# Shaping a minibinder against a YopX family protein

The target is a YopX family protein from an unclassified Paenibacillus: MSRQPKYRAWYKPLGVMIEPEKLEMINFEVKVLGVYLKMDGRGFHKLRLSDFELMLYTGVYDDPFNEDEVEIADGDIIRFECEDIGTVICEVKFQICEFLLISNSFPDGFMRLGEAAEFDREHSWIPFSQRLGNIYENPELFG

The starting minibinder has 65 residues: NFSNMSPKGRRIHYQISKAIADLKYLSRAIKAAEENGSKDLKALQAEYDFTAKRKEALEKELEKQ

The two are predicted to dock like this:
């Protein structure tokens, strides 16, 4: 049984994040999203896909030592304590077919998620990491 | 904050994080075993108890760092 993709969506016209529980459906064929959003006197809307930035969830969490378990997604900004480099603030980016951790502090400008993550039974996480926010709601954190 | 840890402190911190992740997995596995009447329930509970005690010991060791 394959895991279904999980998304959040940034609605560009209003600058609001639609969390996964408010995202009723995505139809890639007709390019429409069904979202629960209080707007224009209504609570549900079918909106154009082109008005959104979709962010795929990784299935990987920040460090379990943190108080709350947080699943990391495309567009997240994380603090990552990398051995030999120190503290790195990086952007999580889904590019082509993989997730990257993007920062000029890395020698090549990035690190692959698979290199940073621990995969153990049905739980995966990035040791010594903490999600700080994301590039849409917290642009000041990265730049 | 993860910065400023000694190498030993970093190893202990990692082992605590792993224990927390293991306990989360075991909690879900125990719940499933209870619901399905699995014969594995007793072994899963024993692993949970061992892991919880190990986490406690590691936390005390971390405090010494």
């Amino acid at each position: 049984m394959s895991r279904q993709p999980k998304y959040r969506a940034w609605y560009k016209p209003l600058g609001v994040m639609i969390e996964p529980e408010k995202l009723e459906m995505i139809n890639f064929e007709v390019k429409v999203l069904g979202v629960y959003l209080k707007m224009d006197g209504r609570g549900f809307h079918k909106l154009r896909l082109s008005d959104f930035e979709l962010m795929l969830y990784t299935g990987v969490y920040d460090d379990p030592f943190n108080e709350d378990e947080v699943e990391i997604a495309d567009g997240d900004i994380i603090r990552f304590e990398c051995e030999d480099i120190g503290t790195v603030i990086c952007e999580v980016k889904f590019q082509i077919c993989e997730f990257l951790l993007i920062s000029n502090s890395f020698p090549d400008g990035f690190m692959r998620l698979g290199e940073a993550a621990e995969f153990d039974r049905e739980h995966s996480w990035i040791p010594f990491s903490q999600r700080l926010g994301n590039i849409y709601e917290n642009p000041e954190l990265f730049g | 904050n993860f910065s400023n840890m000694s190498p030993k402190g970093r190893r202990i911190h990692y082992q605590i994080s792993k224990a927390i992740a293991d306990l989360k997995y075991l909690s879900r596995a125990i719940k499933a075993a209870e619901e399905n009447g699995s014969k594995d329930l007793k072994a899963l509970q024993a692993e949970y108890d061992f892991t919880a005690k190990r986490k406690e010991a590691l936390e005390k060791e971390l405090e010494k760092q």

The site is largely acidic, with nonpolar footholds at target P64, F65, W125, P127 and F128 among the carboxylates of D63, E69, E81, E118 and D120. Target R121 adds a positive charge. The binder lays its first helix across this surface, helped by its N-terminal loop and second helix. Residues named here from 63 upward belong to the target, and lower ones to the binder. All structures and binding outcomes are computed, not measured.

## 1. S17→N/I20→V/D22→N/Y25→H

In the starting design, our first baseline, S17 hydrogen-bonds to target D63 and joins I20 against P64. D22 pairs with R121 close to D120, and Y25 rests on R121 and E122. With these replacements, engagement will likely be severely impaired. The variant has no reliably modelled placement, so its contacts cannot tell us which change is responsible.

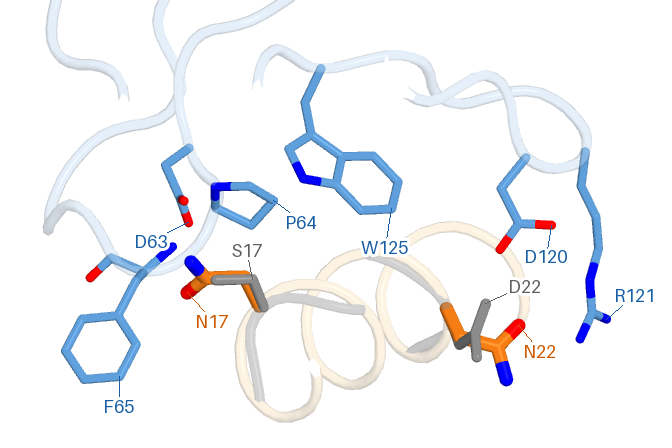
S17→N and D22→N overlaid on the earlier pose near target D63, P64, D120 and R121, with old side chains gray, new ones orange and target residues blue. Dashes in these pictures mark polar contacts in a single prediction; the discussion ignores those that don't recur across predictions.

## 2. F2→Y

F2, in the binder's loop, touches target D63, E81, F128 and S129. The predicted bottom line on tyrosine is essentially unaffected binding. Y2 gains a hydrogen bond to N66, but the D63 contact goes, as do M5's contact with F128 and R10's bond to the E81 backbone. These may cancel, and F2 stays.

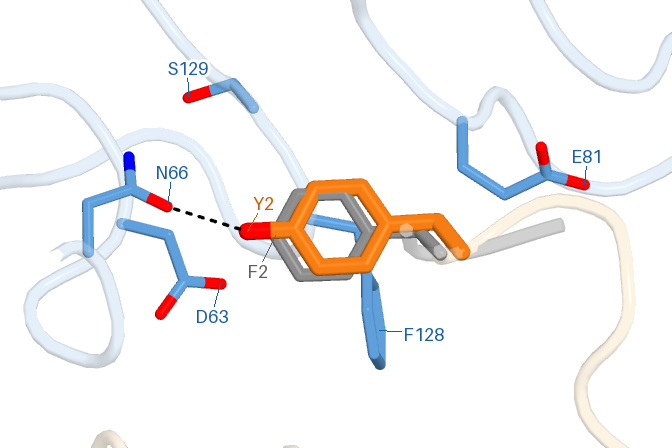
F2→Y beside target D63, N66, E81, F128 and S129.

## 3. D22→T

D22 sits between attraction to target R121 and repulsion from D120. The threonine variant's predicted binding is stronger than the baseline's. T22 only grazes those two residues, and the K18 salt bridge to D120 also disappears. Relieving the repulsion probably outweighs the lost ion pairs. This design becomes the baseline.

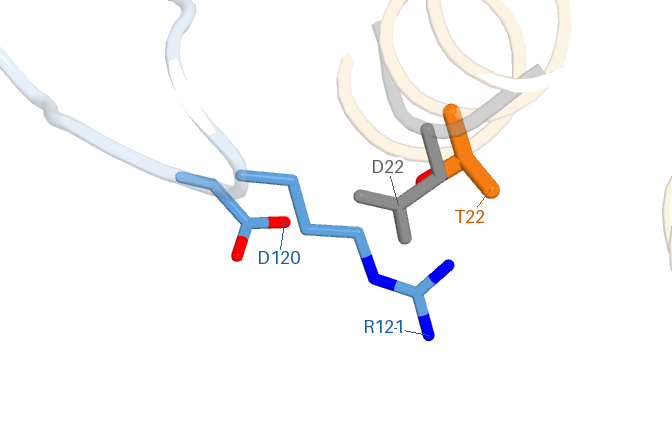
D22→T beside target D120 and R121.

## 4. R10→M/H13→M/Y25→Q/L62→I

R10 bonds to the target's E81 backbone and touches E83 and F128. H13 and L62 meet F65, and Y25 meets R121 and E122. If the binder takes on this set, engagement will likely be greatly impaired. M10 keeps only F128, M13 keeps F65, and I62 loses steady contact. Q25 bonds to the D120 backbone but leaves E122. Thinner packing could be the cost, though no single replacement can be blamed.

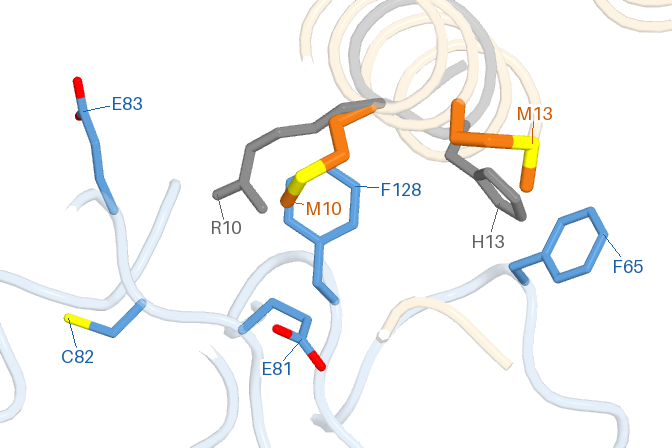
R10→M and H13→M with target F65, E81, E83 and F128.

## 5. Y14→F/I20→K/K24→L/E47→Q

Y14 hydrogen-bonds to target E118, I20 touches P64, and K24 and E47 form salt bridges with E69 and R121, respectively. The net prediction is poorer binding. F14 still lies against E118 but has no hydroxyl to offer it, and both bridges vanish. A new bond from K20 to the F65 backbone apparently cannot compensate.

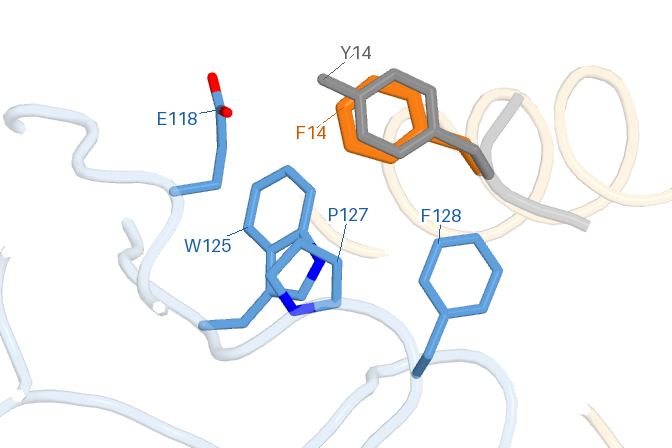
Y14→F among target E118, W125, P127 and F128.

## 6. R10→F/K18→E/I20→L/Y25→A

R10 contacts target E81, E83 and F128, while K18 skims D120 and W125. I20 meets P64, and Y25 covers R121 and E122. This variant's computed binding is far weaker than the baseline's. No dependable pose emerges. A new acid near D120 and the missing ring at 25 are plausible liabilities, but neither is isolated.

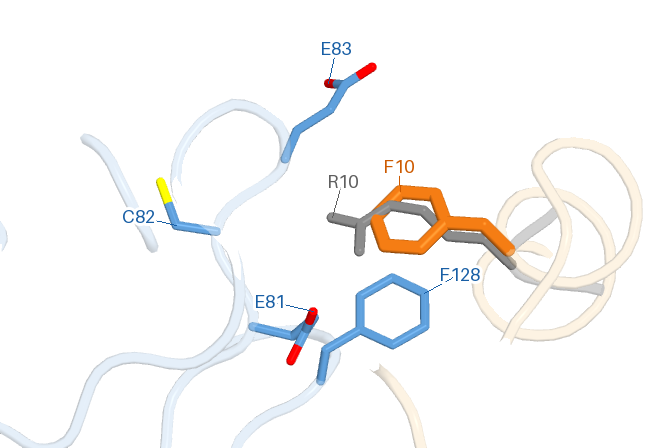
R10→F near target E81, C82, E83 and F128.

## 7. F2→L/R10→M/E59→L/L62→Y

F2 touches target D63, F65, E81 and F128, and R10 bonds to the E81 backbone. L62 meets F65, while E59 has no consistent partner. With these replacements, engagement will likely be enhanced. L2 and M10 both settle against E81 and F128, and Y62 against F65. H13 now reaches F128, and I20 reaches E67. A better fit around the two target phenylalanines may explain the gain, but the credit belongs to the set, which joins T22 in the new baseline.

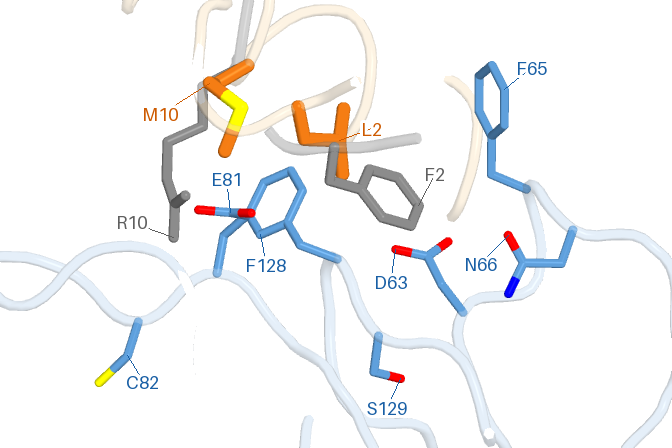
F2→L and R10→M with target D63, F65, E81 and F128.

## 8. K24→L

K24 lies along target E69 and forms a salt bridge with it. The bottom line on leucine is much poorer predicted binding. The binder can no longer be placed with confidence. Since leucine cannot pair with a carboxylate, this lone replacement suggests that the bridge is an anchor.

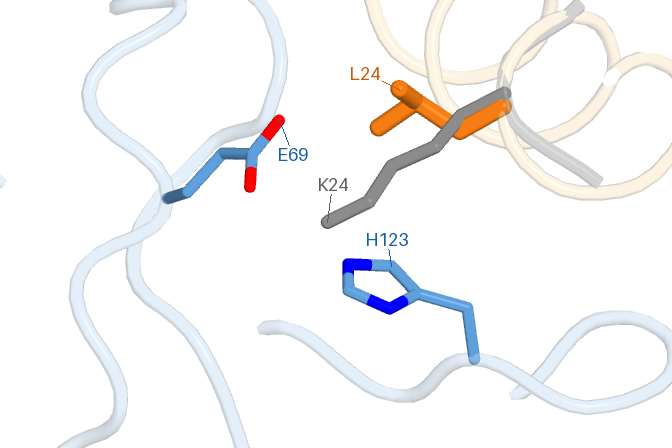
K24→L overlaid on the earlier pose beside target E69 and H123.

## 9. Y25→F

Y25 leans on target R121 and E122. The phenylalanine variant's predicted binding is on par with the baseline's. F25 keeps R121 and gives up E122, so the hydroxyl seems dispensable. The baseline retains tyrosine.

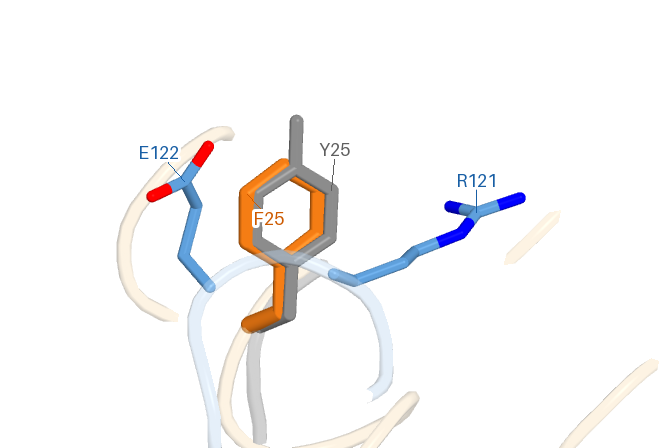
Y25→F beside target R121 and E122.

## 10. L2→Y/M10→R/T22→E/F50→Y

L2 and M10 share target E81 and F128, T22 brushes D120 and R121, and F50 makes no lasting contact. If the binder adopts this set, engagement will likely be impaired. Y2 keeps both partners, R10 keeps only F128, and Y50 stays out of the interface. E22 puts negative charge back beside D120, a likely contributor given design 3.

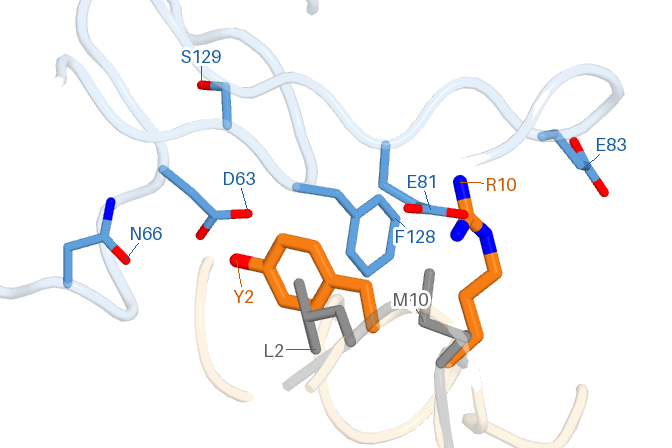
L2→Y and M10→R near target E81, E83 and F128.

## 11. Y25→W

Here tryptophan replaces the tyrosine lying against target R121 and E122. The upshot is little change in predicted binding, and Y25 stays. W25 touches only R121. All three aromatic side chains share that contact, which suggests that a ring against the arginine suffices, whatever its size.

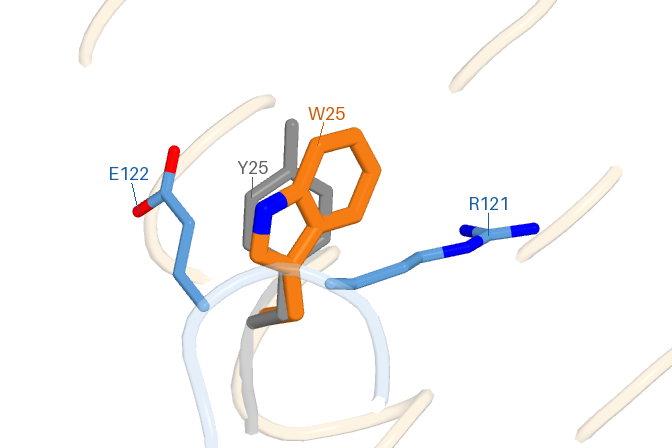
Y25→W beside target R121 and E122.

## 12. M10→F/Y14→R/R28→W/E47→A

M10 meets target E81 and F128, and Y14 bonds to E118 while covering P127 and F128. R28 grazes E122, and E47 pairs with R121. Modelled binding for this variant falls far below the baseline's. F10 keeps its partners and R14 forms a salt bridge with E118, but the P127 contact goes, and neither W28 nor A47 holds the target. An ion pair at 14 apparently cannot offset the combined losses.

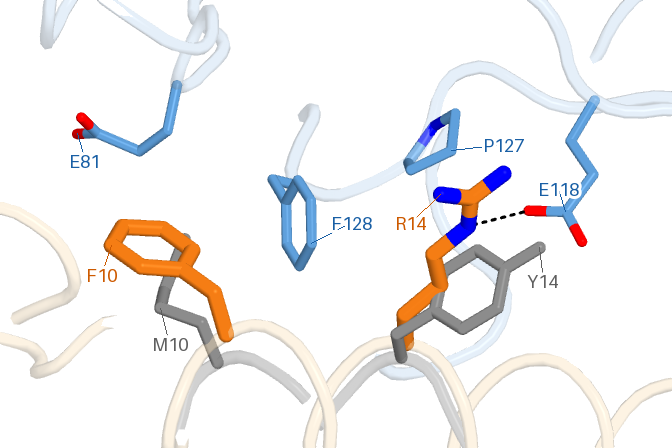
Y14→R and M10→F with target E81, E118, P127 and F128.

## 13. L2→Q/I16→A/L26→F/Y62→L

L2 touches target E81 and F128, I16 and Y62 contact F65, and L26 just reaches R121. With these changes, engagement will likely be sharply impaired. Q2 leaves F128, F26 finds no steady partner, and the E47 bridge to R121 is lost. A16 and L62 still meet F65, now joined by L59, but the smaller side chains may cover it less well.

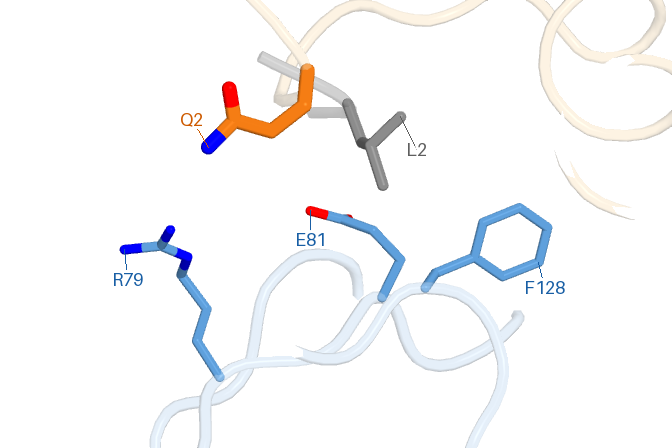
L2→Q near target R79, E81 and F128.

## 14. H13→K

H13 touches both target phenylalanines, F65 and F128. For lysine, the prediction comes down to poorer binding. K13 reaches both rings, but L2 loses E81 and I20 loses E67. A compact ring probably suits this aromatic spot better than a flexible cation, even on an acidic target.

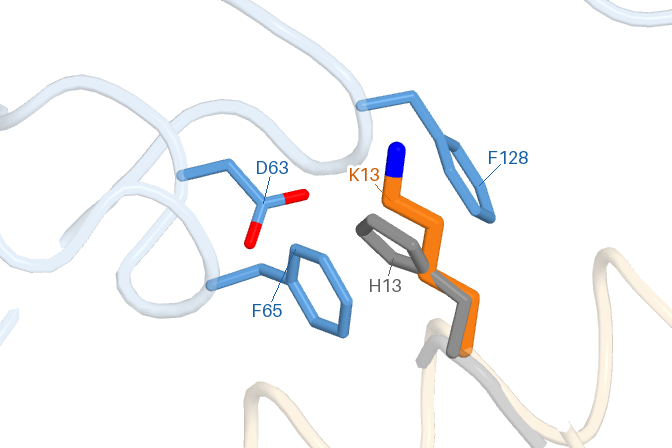
H13→K with target D63, F65 and F128.

## 15. Y14→I/A21→G/Y25→F/E47→V

Y14 bonds to target E118, A21 nestles against P64 and W125, and Y25 and E47 both engage R121. This variant is expected to bind far more weakly than the baseline. I14 keeps P127 and F128 but loses E118, G21 leaves both of alanine's partners, F25 touches only E122, and V47 cannot form the bridge. Y25→F alone is tolerated, so suspicion falls on the others, with glycine perhaps also loosening the helix.

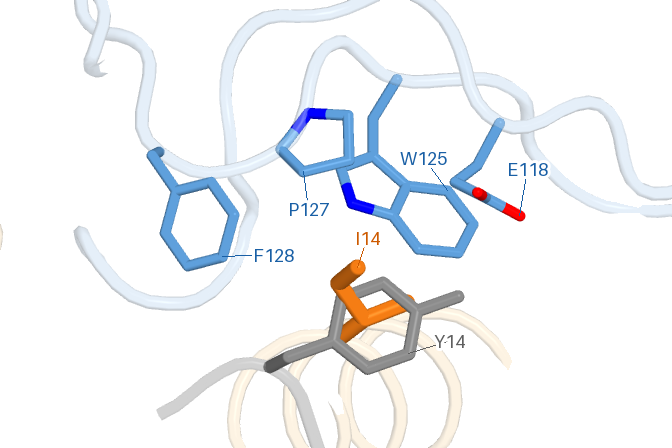
Y14→I among target E118, W125, P127 and F128.

## 16. K24→V

Valine replaces the lysine paired with target E69. If the binder takes this on, engagement will likely be heavily impaired. V24 scarcely reaches E69 or H123, and M10, Y14 and S17 each lose some packing. Together with design 8, this suggests that lysine's reach and charge help seat the whole helix.

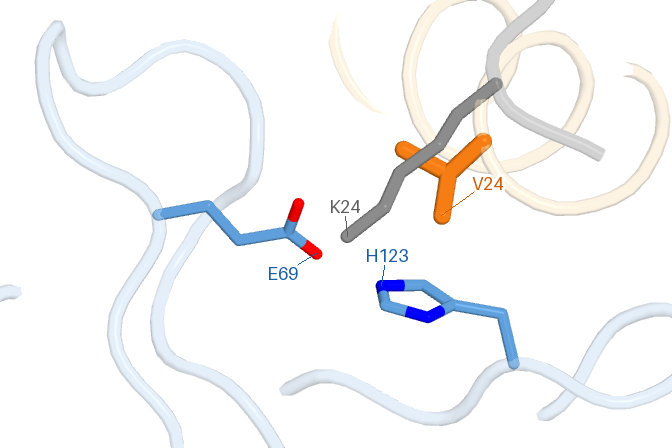
K24→V beside target E69 and H123.

## 17. L2→F

L2 rests on target E81 and F128. The bottom line on restoring phenylalanine is about the same predicted binding, so L2 stays. F2 has the same partners, which hints that the gain in design 7 owes more to its other replacements.

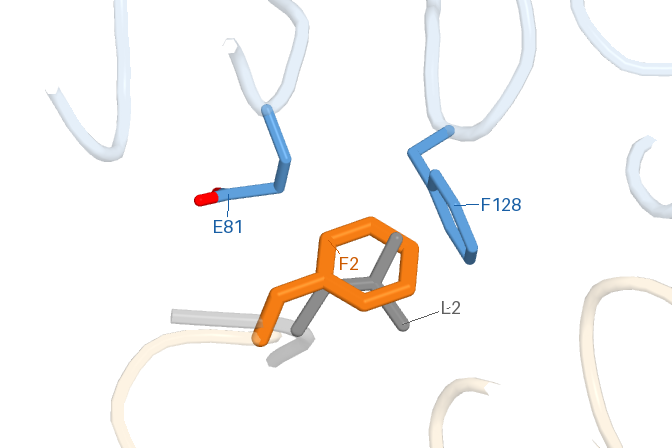
L2→F beside target E81 and F128.

## 18. L2→V/Y14→L/S17→P/A21→Y

L2 meets target E81 and F128, Y14 and S17 bond to E118 and D63, respectively, and A21 fits against P64 and W125. This variant's predicted binding is much weaker than the baseline's. Its placement is uncertain, so only chemistry guides us: both hydrogen-bonding hydroxyls are gone, proline may disrupt the helix, and tyrosine may crowd alanine's niche.

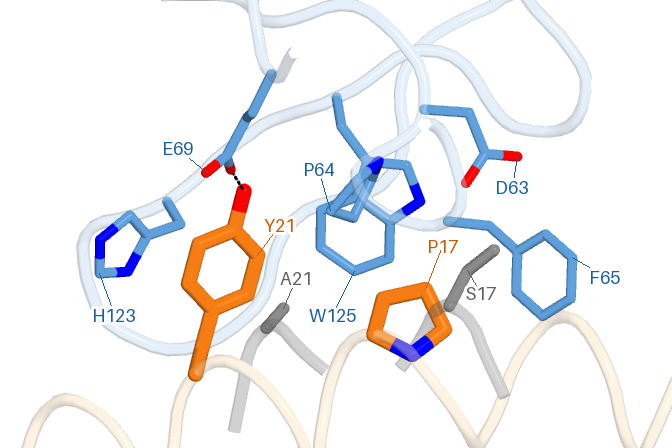
A21→Y and S17→P near target D63, P64, H123 and W125.

## What this target wants

The best overall is design 7, which carries F2→L/R10→M/D22→T/E59→L/L62→Y and has a confidently modelled interface. It is predicted to bind far better than the start.

Its sequence is: NLSNMSPKGMRIHYQISKAIATLKYLSRAIKAAEENGSKDLKALQAEYDFTAKRKEALLKEYEKQ

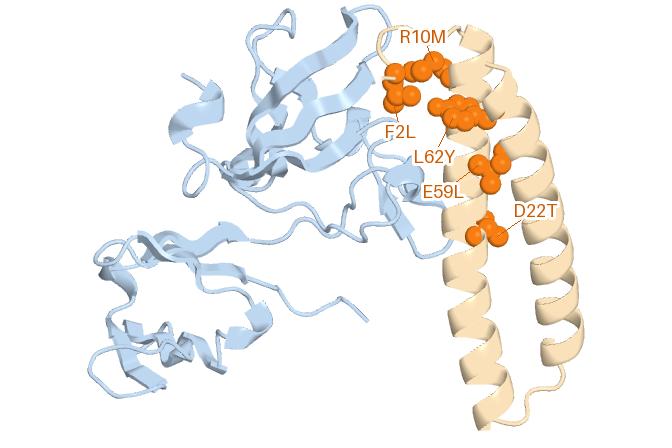
The final complex, with the target pale blue, the binder pale orange and side chains that differ from the start as orange spheres.

The predictions favor lysine at binder position 24 to pair with target E69, neutral threonine over aspartate at 22 beside D120, and histidine over lysine at 13 against F65 and F128. Single replacements support each preference. They also show latitude at 25, where tyrosine, phenylalanine or tryptophan can cover R121, and at 2, where leucine or an aromatic residue serves against F128.

The remaining preferences rest on modelled contacts and combined replacements. They point to tyrosine at 14 for target E118 and P127, serine at 17 for D63, a small alanine at 21 against P64 and W125, and glutamate at 47 for R121. Binder M10, I16, I20 and Y62 supply the hydrophobic cover for target F128, F65 and P64.

Above all, the predictions argue against trading K24 for an aliphatic residue. They also disfavor an acid beside target D120 and, less certainly, smaller side chains around F65 or proline and glycine within the binding helix.